# Reading a minibinder interface on mycothiol acetyltransferase

The surface this binder covers on mycothiol acetyltransferase has two sides. One is largely helical, with arginines beside a small hydrophobic patch. The other is built from strands and loops, where aromatic rings lie among acidic and basic side chains. Nothing here is measured: structures and outcomes alike are computed.

Target sequence: MDTSAGAERTGPTRVVPGTGSGRPLGWSLRSAEPSDVEVIAELRATVMRPDLERLGRFDECRVRQRLRDSFSPRHTSVIVADGAFAGCVTVRPAEDGRWLEHFYLAPHLQGRGLGSAVLRALLHRTDADGVPVRLNVLQGSAARRLYERYGFTVEAQDPIDVYMMRRPGAGTPGR

Starting design, a 63-residue minibinder: MIRIISMLPEEEEKKLEKLAEKLAKLIKEGKITPKQAYKILRKHGYNKGKARYVVYVILDALE

Structure prediction before any mutation:
């Protein structure tokens, strides 16, 4: 229900599978460029705002500046759908796996299966590489349920952050 | 500079960033290992997930 909607109004990521009928949404990934930083910072502010406000942590400048400070075009893909900017995702190598960060979708494209499609493609790659994937979500974020559906489990948490990990080959819905 | 993508209160975030800067310097100088940095973070009260995340950020910044 909530997780099946998959639409992430907040949290680091996410769009639900489409509602069934109609043609599939065409999408692709391109490498991010330094000039993408501002559109991604704005997107972060938009999608993270509800969860950050609920936790008492939303700050207009800080939410944008933290993206700018951590932005890595080299490790970031821009999601393009219908020929337009649709979101982003960062996957960085780490000592023993990959970190999935900054997975955001434009609000008008949520609920159409885009986030699940992108997530499946990313996890197919990391499974082929034989590596675990780590991420965090805010406490209370609807994104947690979606990641759990794709085989992520909680490694640790505190009042603000939930840290999750997926072993390669962990459960993937369908297929 | 080492930036932690964290929603900690600002004062706590600054403390963590300063500690991460110190640990990064010590790793770069070969004085501690990443495992030792992780243990130091745990001693400061950070849970396993957060300590692991901070070490990841440190190592990424040093590459």
């Amino acid at each position: 229900m909530d997780t099946s909607a998959g639409a992430e109004r907040t949290g680091p990521t996410r769009v639900v599978p489409g509602t069934g009928s109609g043609r599939p949404l065409g999408w692709s990934l391109r490498s991010a460029e330094p000039s993408d930083v501002e559109v991604i910072a704005e997107l972060r502010a938009t999608v993270m705002r509800p969860d950050l406000e609920r936790l008492g942590r939303f700050d207009e400048c800080r939410v944008r500046q933290r993206l700018r400070d951590s932005f890595s075009p080299r490790h970031t893909s821009v999601i393009v759908a219908d020929g337009a900017f649709a979101g982003c995702v960062t996957v960085r190598p780490a000592e023993d796996g990959r970190w999935l960060e900054h997975f955001y979708l434009a609000p008008h494209l949520q609920g159409r299966g885009l986030g699940s499609a992108v997530l499946r493609a990313l996890l197919h790659r990391t499974d082929a590489d034989g590596v675990p994937v780590r991420l965090n979500v805010l406490q209370g974020s609807a994104a947690r349920r979606l990641y759990e559906r794709y085989g992520f489990t909680v490694e640790a948490q505190d009042p603000i952050d939930v840290y999750m990990m997926r072993r390669p080959g962990a459960g993937t819905p369908g297929r | 500079m080492i930036r932690i993508i964290s929603m900690l209160p600002e004062e706590e975030e600054k403390k963590l960033e300063k500690l991460a800067e110190k640990l990064a310097k010590l790793i770069k100088e070969g004085k501690i290992t990443p495992k030792q940095a992780y243990k130091i973070l745990r001693k400061h009260g950070y849970n396993k997930g957060k300590a692991r995340y901070v070490v990841y950020v440190i190592l990424d910044a040093l590459e």

The binder's N-terminal loop and first helix face the target's R57, R62 and R66, while its third helix lies across the strands carrying W99 and Y163. Each mutant is built on the best design so far, the parent, and compared with it.

## M7F

For M7F, the predicted call is better. In the binder's N-terminal loop, methionine rests against target L52, L138 and I160. Phenylalanine keeps L52 and the backbone hydrogen bond to R57, but trades L138 and I160 for R44, M48 and the side of R57. Binder S6 also gains a backbone hydrogen bond to target R62. A flat, rigid ring plausibly suits this mix of hydrophobic groups and arginine stems better than a flexible chain. M7F is carried forward.

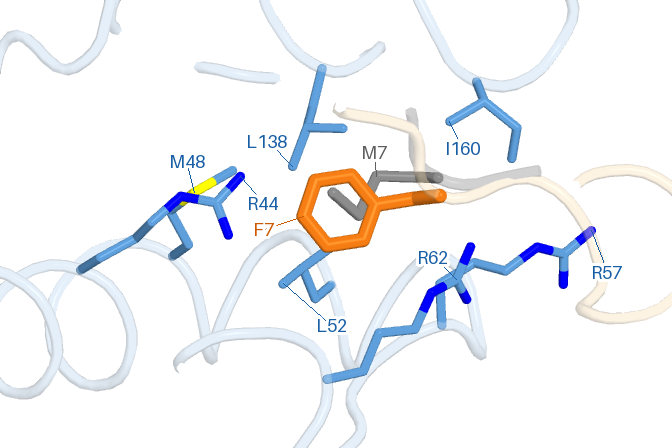
M7F beside target R44, M48, L52, R57, L138 and I160, with the old side chain gray, the new one orange and the target's residues blue. Each close-up shows one of several predicted models, with close polar atoms joined by dashes; only those that persist from model to model count as bonds in the text.

## Y53E

Per the model, Y53E probably lowers affinity for the target. The tyrosine, on helix 3, lies against target W99 and Y163. Glutamate still reaches them and adds a hydrogen bond to Y163, but offers little nonpolar surface. I suspect that a charge between these rings costs more than the new bond repays. The parent keeps Y53.

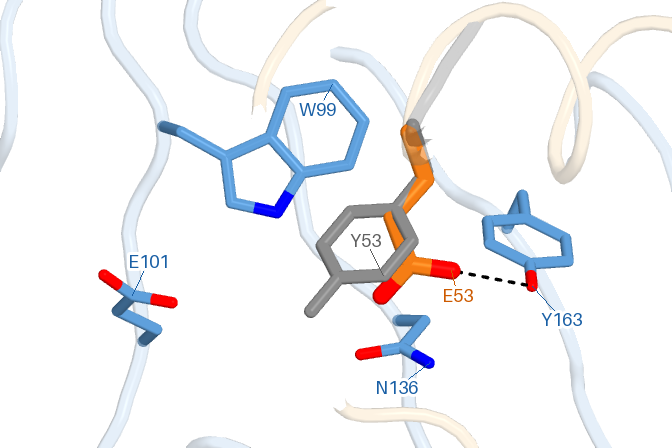
Y53E with target W99, E101, N136 and Y163.

## E17N

The E17N mutant is predicted to associate with the target as readily as the parent. Glutamate on helix 1 forms a salt bridge with target R66, whereas the shorter, neutral asparagine makes no lasting contact. That bridge seems dispensable, perhaps because binder E13 also pairs with R66. The replacement is not kept.

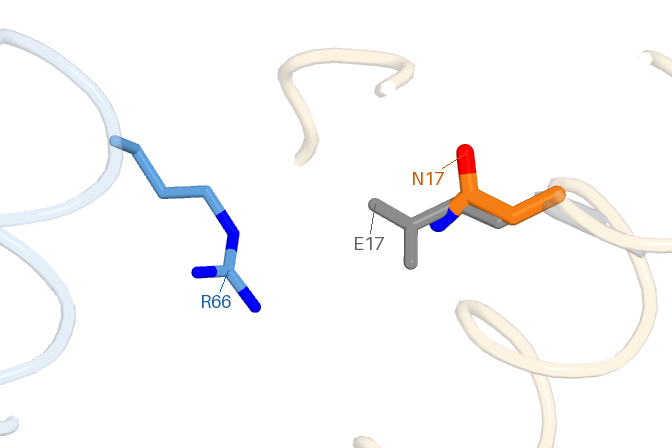
E17N with target R66.

## Y56W

With Y56W, computed affinity worsens. The tyrosine on helix 3 sits against target R92, A94, W99 and E101, hydrogen bonding to E101. Tryptophan has the same neighbours but bonds to the backbone of P93 instead, and binder D60 stops packing against target R92. The larger ring may crowd the site, and it is set aside.

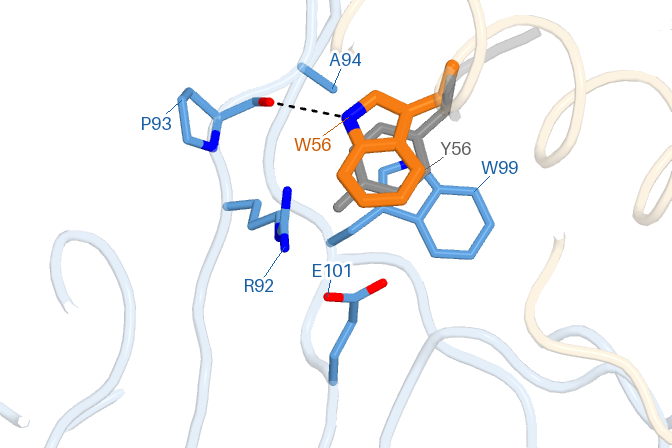
Y56W among target R92, P93, A94, W99 and E101.

## Y56L

The Y56L mutant is expected to bind more tightly than the parent. Leucine gives up the tyrosine's contacts with target R92 and E101, hydrogen bond included, and touches only A94 and W99. Nearby, binder N47 gains contacts with target D158 and Y163, though binder K50 loses its salt bridge to target D161. Taken with tryptophan, this suggests that a compact hydrophobic group lets helix 3 seat better than a large aromatic one. Y56L joins M7F in the parent.

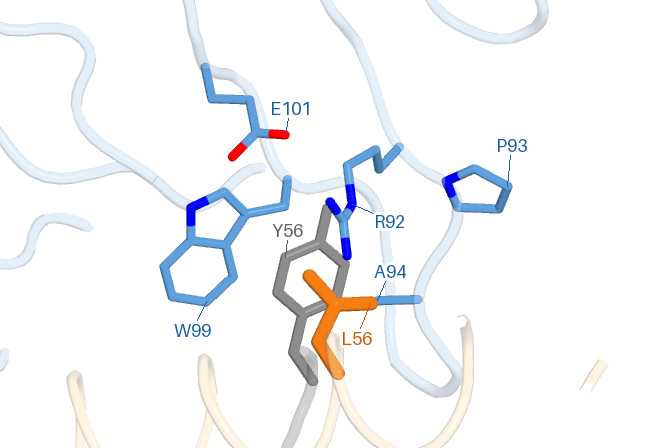
Y56L among target R92, P93, A94, W99 and E101.

## E13R

E13R draws a predicted call of worse. Glutamate on helix 1 forms salt bridges with target R62 and R66; arginine loses them and puts a positive charge near R66. The binder shifts, its S6 and L8 losing backbone hydrogen bonds to target R62, while its S6 and E10 take up R66. Charge repulsion is the likely cause, and E13 stays.

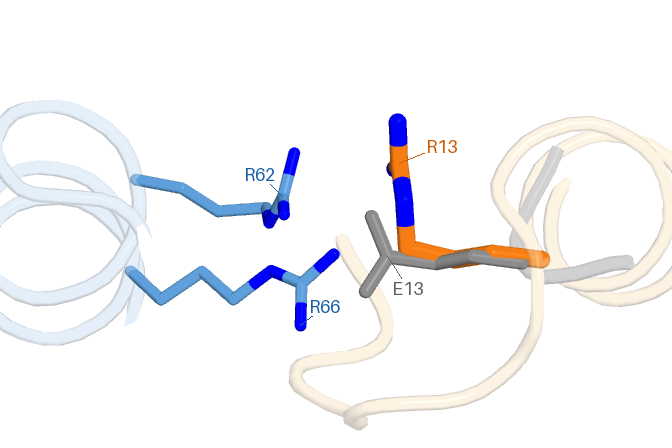
E13R with target R62 and R66.

## I5D

According to the model, I5D probably boosts affinity. In the N-terminal loop, isoleucine leans on target M1, R66 and S70. Aspartate leaves these for a salt bridge with target R44, and binder F7 gains packing against target R44 and V63. A carboxylate suits this basic surface and may help settle the neighbouring ring. The parent becomes I5D/M7F/Y56L.

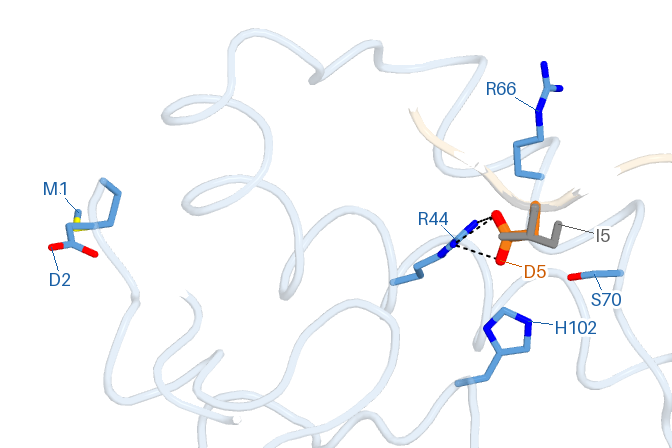
I5D with target M1, D2, R44, R66, S70 and H102.

## E13Q

The target is predicted to associate with E13Q as readily as with the parent. Glutamine rests against target R66 without the glutamate's salt bridges to R62 and R66, and the binder loop's backbone bonding moves from R62 to R66. So the arginine's penalty probably reflects added positive charge or bulk more than lost bridges. The parent is unchanged.

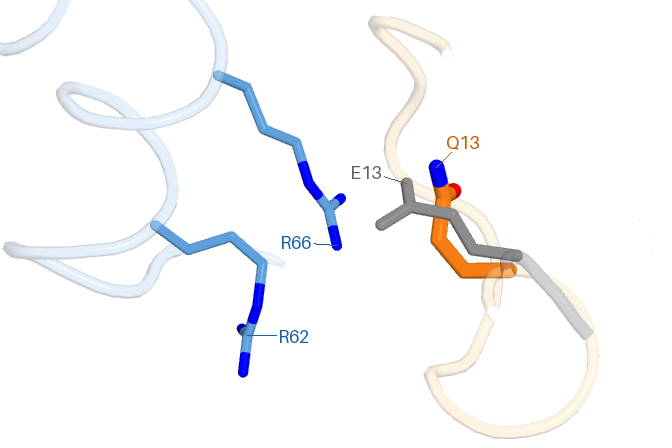
E13Q beside target R62 and R66.

## L59T

Under L59T, modelled affinity is maintained. Leucine, late in helix 3, lies against target E95; the smaller threonine has no persistent contact, and binder P34 also loses touch with E95. Hydrophobic packing against an acidic loop residue apparently contributes little. L59 is retained.

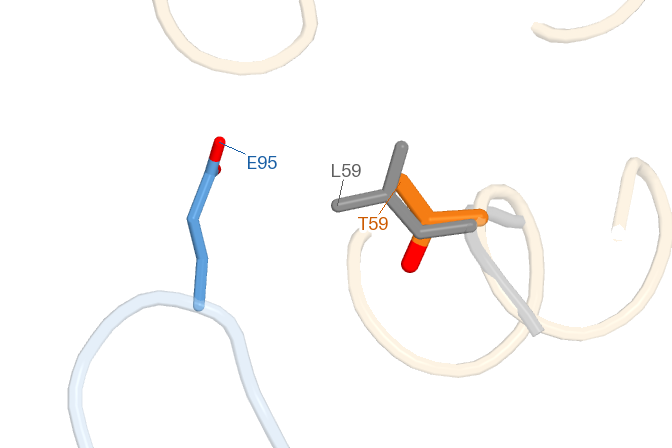
L59T with target E95.

## L62I

L62I is expected to bind as well as the parent. Neither leucine nor its isomer holds a contact with the target from the end of helix 3, so the interface has little to register. The replacement is not adopted.

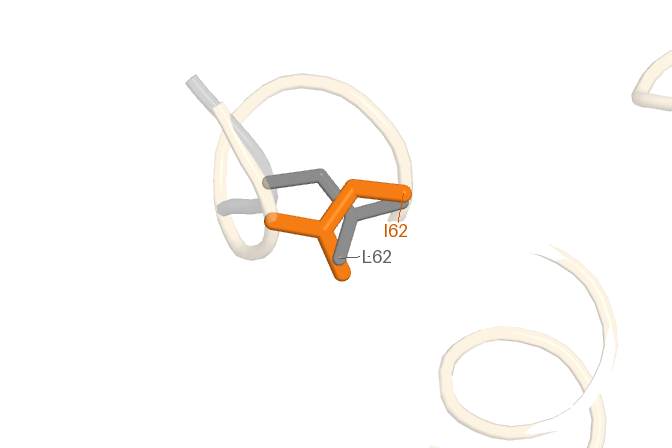
L62I, with no target residue close enough to be drawn.

## R52K

For R52K, the prediction is no difference. On helix 3, arginine forms a salt bridge with target E155 while lying against the like-charged R134. Lysine stays beside R134 and loses the bridge, which suggests that this ion pair adds little. The parent keeps R52.

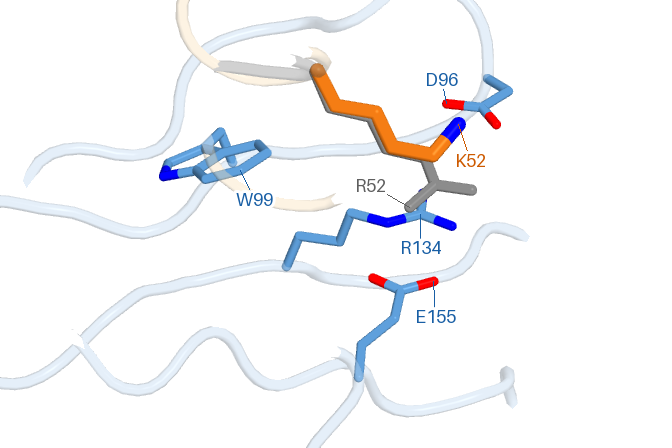
R52K with target D96, W99, R134 and E155.

## E63P

In the model, E63P probably leaves affinity unaltered. The binder's C-terminal glutamate pairs with target R74, and proline makes no stable contact. An ion pair at a chain end is likely too mobile and solvated to count for much. Proline is not taken up.

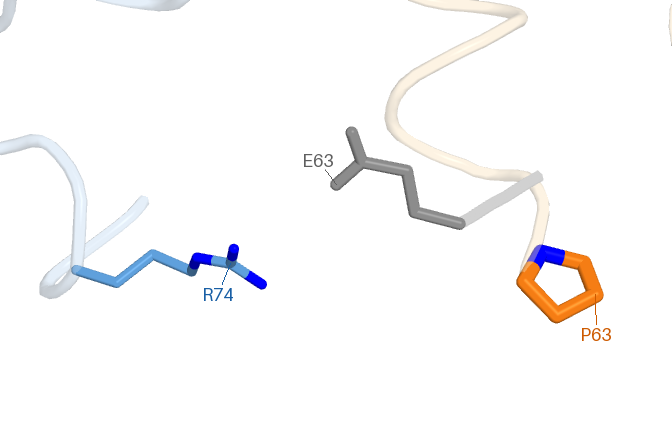
E63P with target R74.

## E63M

E63M is predicted to associate as readily as the parent. The uncharged methionine only grazes target R74, where the terminal glutamate makes a salt bridge. Nonpolar surface seems to have little to rest against here, and the parent stands.

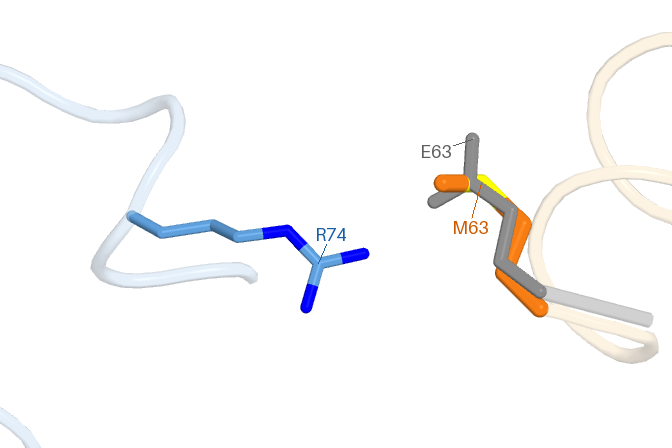
E63M beside target R74.

## E63R

With E63R, computed affinity holds level. Arginine gives up the salt bridge to target R74 and merely brushes R74 and P93. Charge reversal is tolerated here, unlike at binder position 13, presumably because a terminal side chain can turn away into solvent. E63 remains.

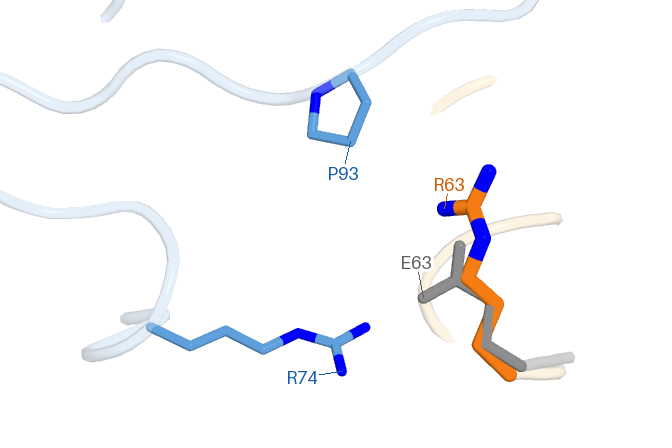
E63R with target R74 and P93.

## F7H

The F7H mutant is expected to bind about as tightly as the parent. Phenylalanine contacts target R44, M48, L52, R57 and V63; histidine lies against L52 and L138, with a backbone hydrogen bond to R57. This resembles the methionine arrangement, so the contacts alone do not explain the tie. A flat ring may be what matters, although methionine and histidine are judged in different backgrounds. F7 stays.

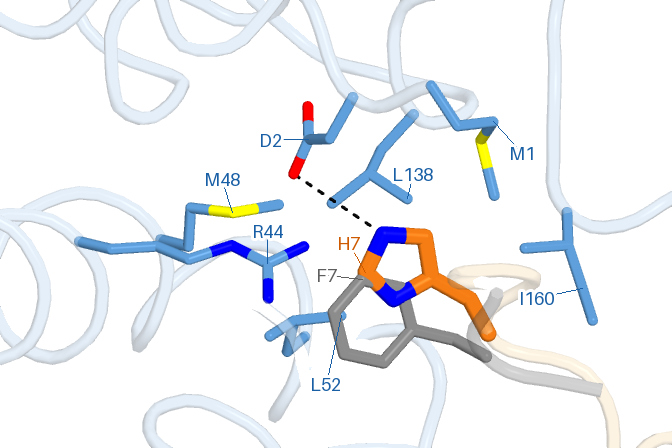
F7H with target R44, M48, L52, L138 and I160.

## E13D

The computed call on E13D is no difference. Though shorter, aspartate preserves the helix 1 salt bridges to target R62 and R66. Farther away, binder N47 and K50 lose their bonds to target D158 without evident net cost. Either acid appears to fit, and the parent keeps glutamate.

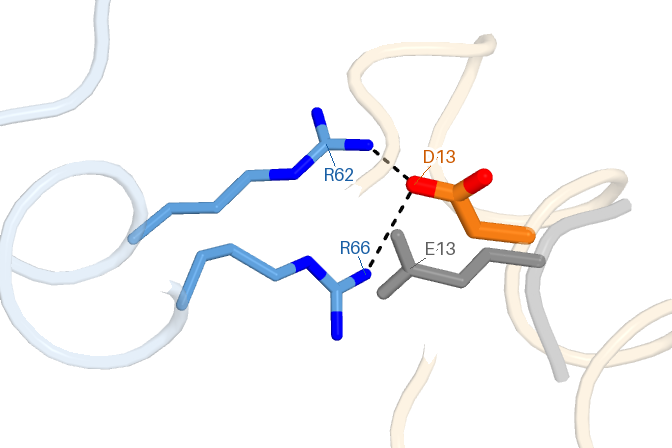
E13D with target R62 and R66.

## L8Y

Going by the model, L8Y probably does not change affinity. This loop leucine contributes a backbone hydrogen bond to target R62. Tyrosine keeps it, packs against target D158 and I160, and hydrogen bonds to D158. However, binder K50 loses its salt bridges to target D158 and D161, so gains and losses may cancel. L8Y is not carried forward.

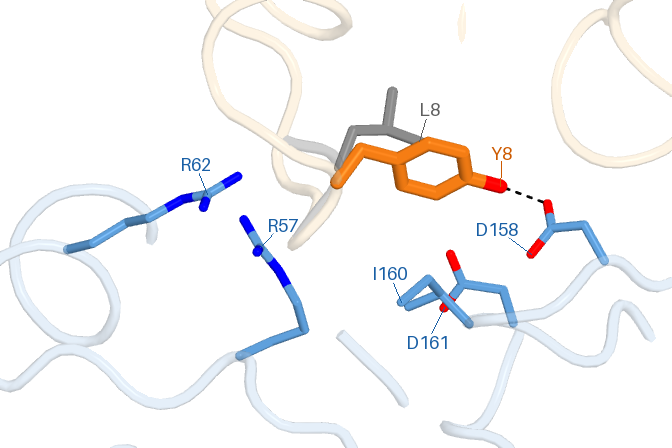
L8Y with target R57, R62, D158, I160 and D161.

## I4D

I4D is predicted to associate far less readily than the parent. The loop isoleucine only skims target R66, and aspartate makes a backbone hydrogen bond to it. Binder S6 switches from target R62 to R66, and binder K50 loses target D158 and D161. Similar changes are harmless in other mutants, so the contacts do not account for so large a drop. Perhaps isoleucine helps shape the loop, or an acid next to binder D5 disturbs it. I4 stays.

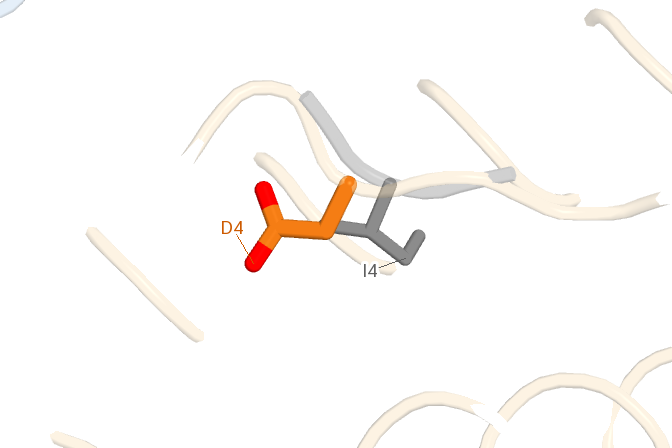
I4D, with no target residue near enough to be drawn.

## R52Q

For R52Q, predicted affinity is maintained. Glutamine on helix 3 still lies against target R134, now with a hydrogen bond in place of like-charge repulsion, but loses the salt bridge to E155. As with lysine, the net effect seems small, and the parent is unchanged.

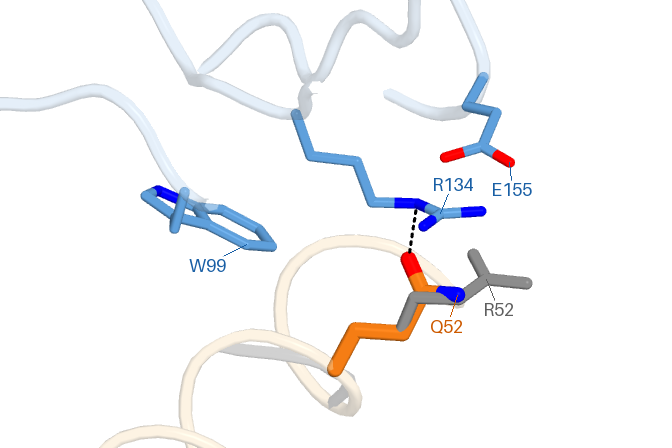
R52Q with target W99, R134 and E155.

## The I5D/M7F/Y56L design

The best design overall is I5D/M7F/Y56L. It is predicted to bind far better than the starting design, and its interface is modelled with confidence.

Final sequence: MIRIDSFLPEEEEKKLEKLAEKLAKLIKEGKITPKQAYKILRKHGYNKGKARYVVLVILDALE

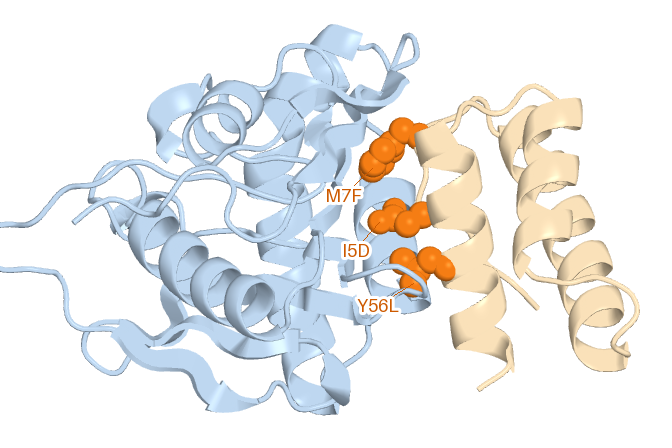
The whole final complex, with the target pale blue, the binder pale orange and the side chains of I5D, M7F and Y56L as orange spheres.

## What this target wants from a binder

On the arginine-rich side, the predictions favor an acid at binder position 5, paired with target R44, and a flat ring at position 7, near target M48 and L52. Phenylalanine improves on methionine there, and histidine does about as well. Binder position 13, facing target R62 and R66, accepts glutamate, aspartate or glutamine.

Across the strands, they favor keeping tyrosine at binder position 53, against target W99, and placing a compact hydrophobic residue such as leucine at 56, against target A94 and W99. Binder positions 8, 17, 52, 59, 62 and 63 tolerate the replacements tried, even when a salt bridge is lost.

The predictions argue against arginine at binder position 13, glutamate at 53, tryptophan at 56 and, most strongly, aspartate at 4. A basic surface does not welcome acid everywhere: the aspartate favored at position 5 is strongly disfavored just one residue earlier.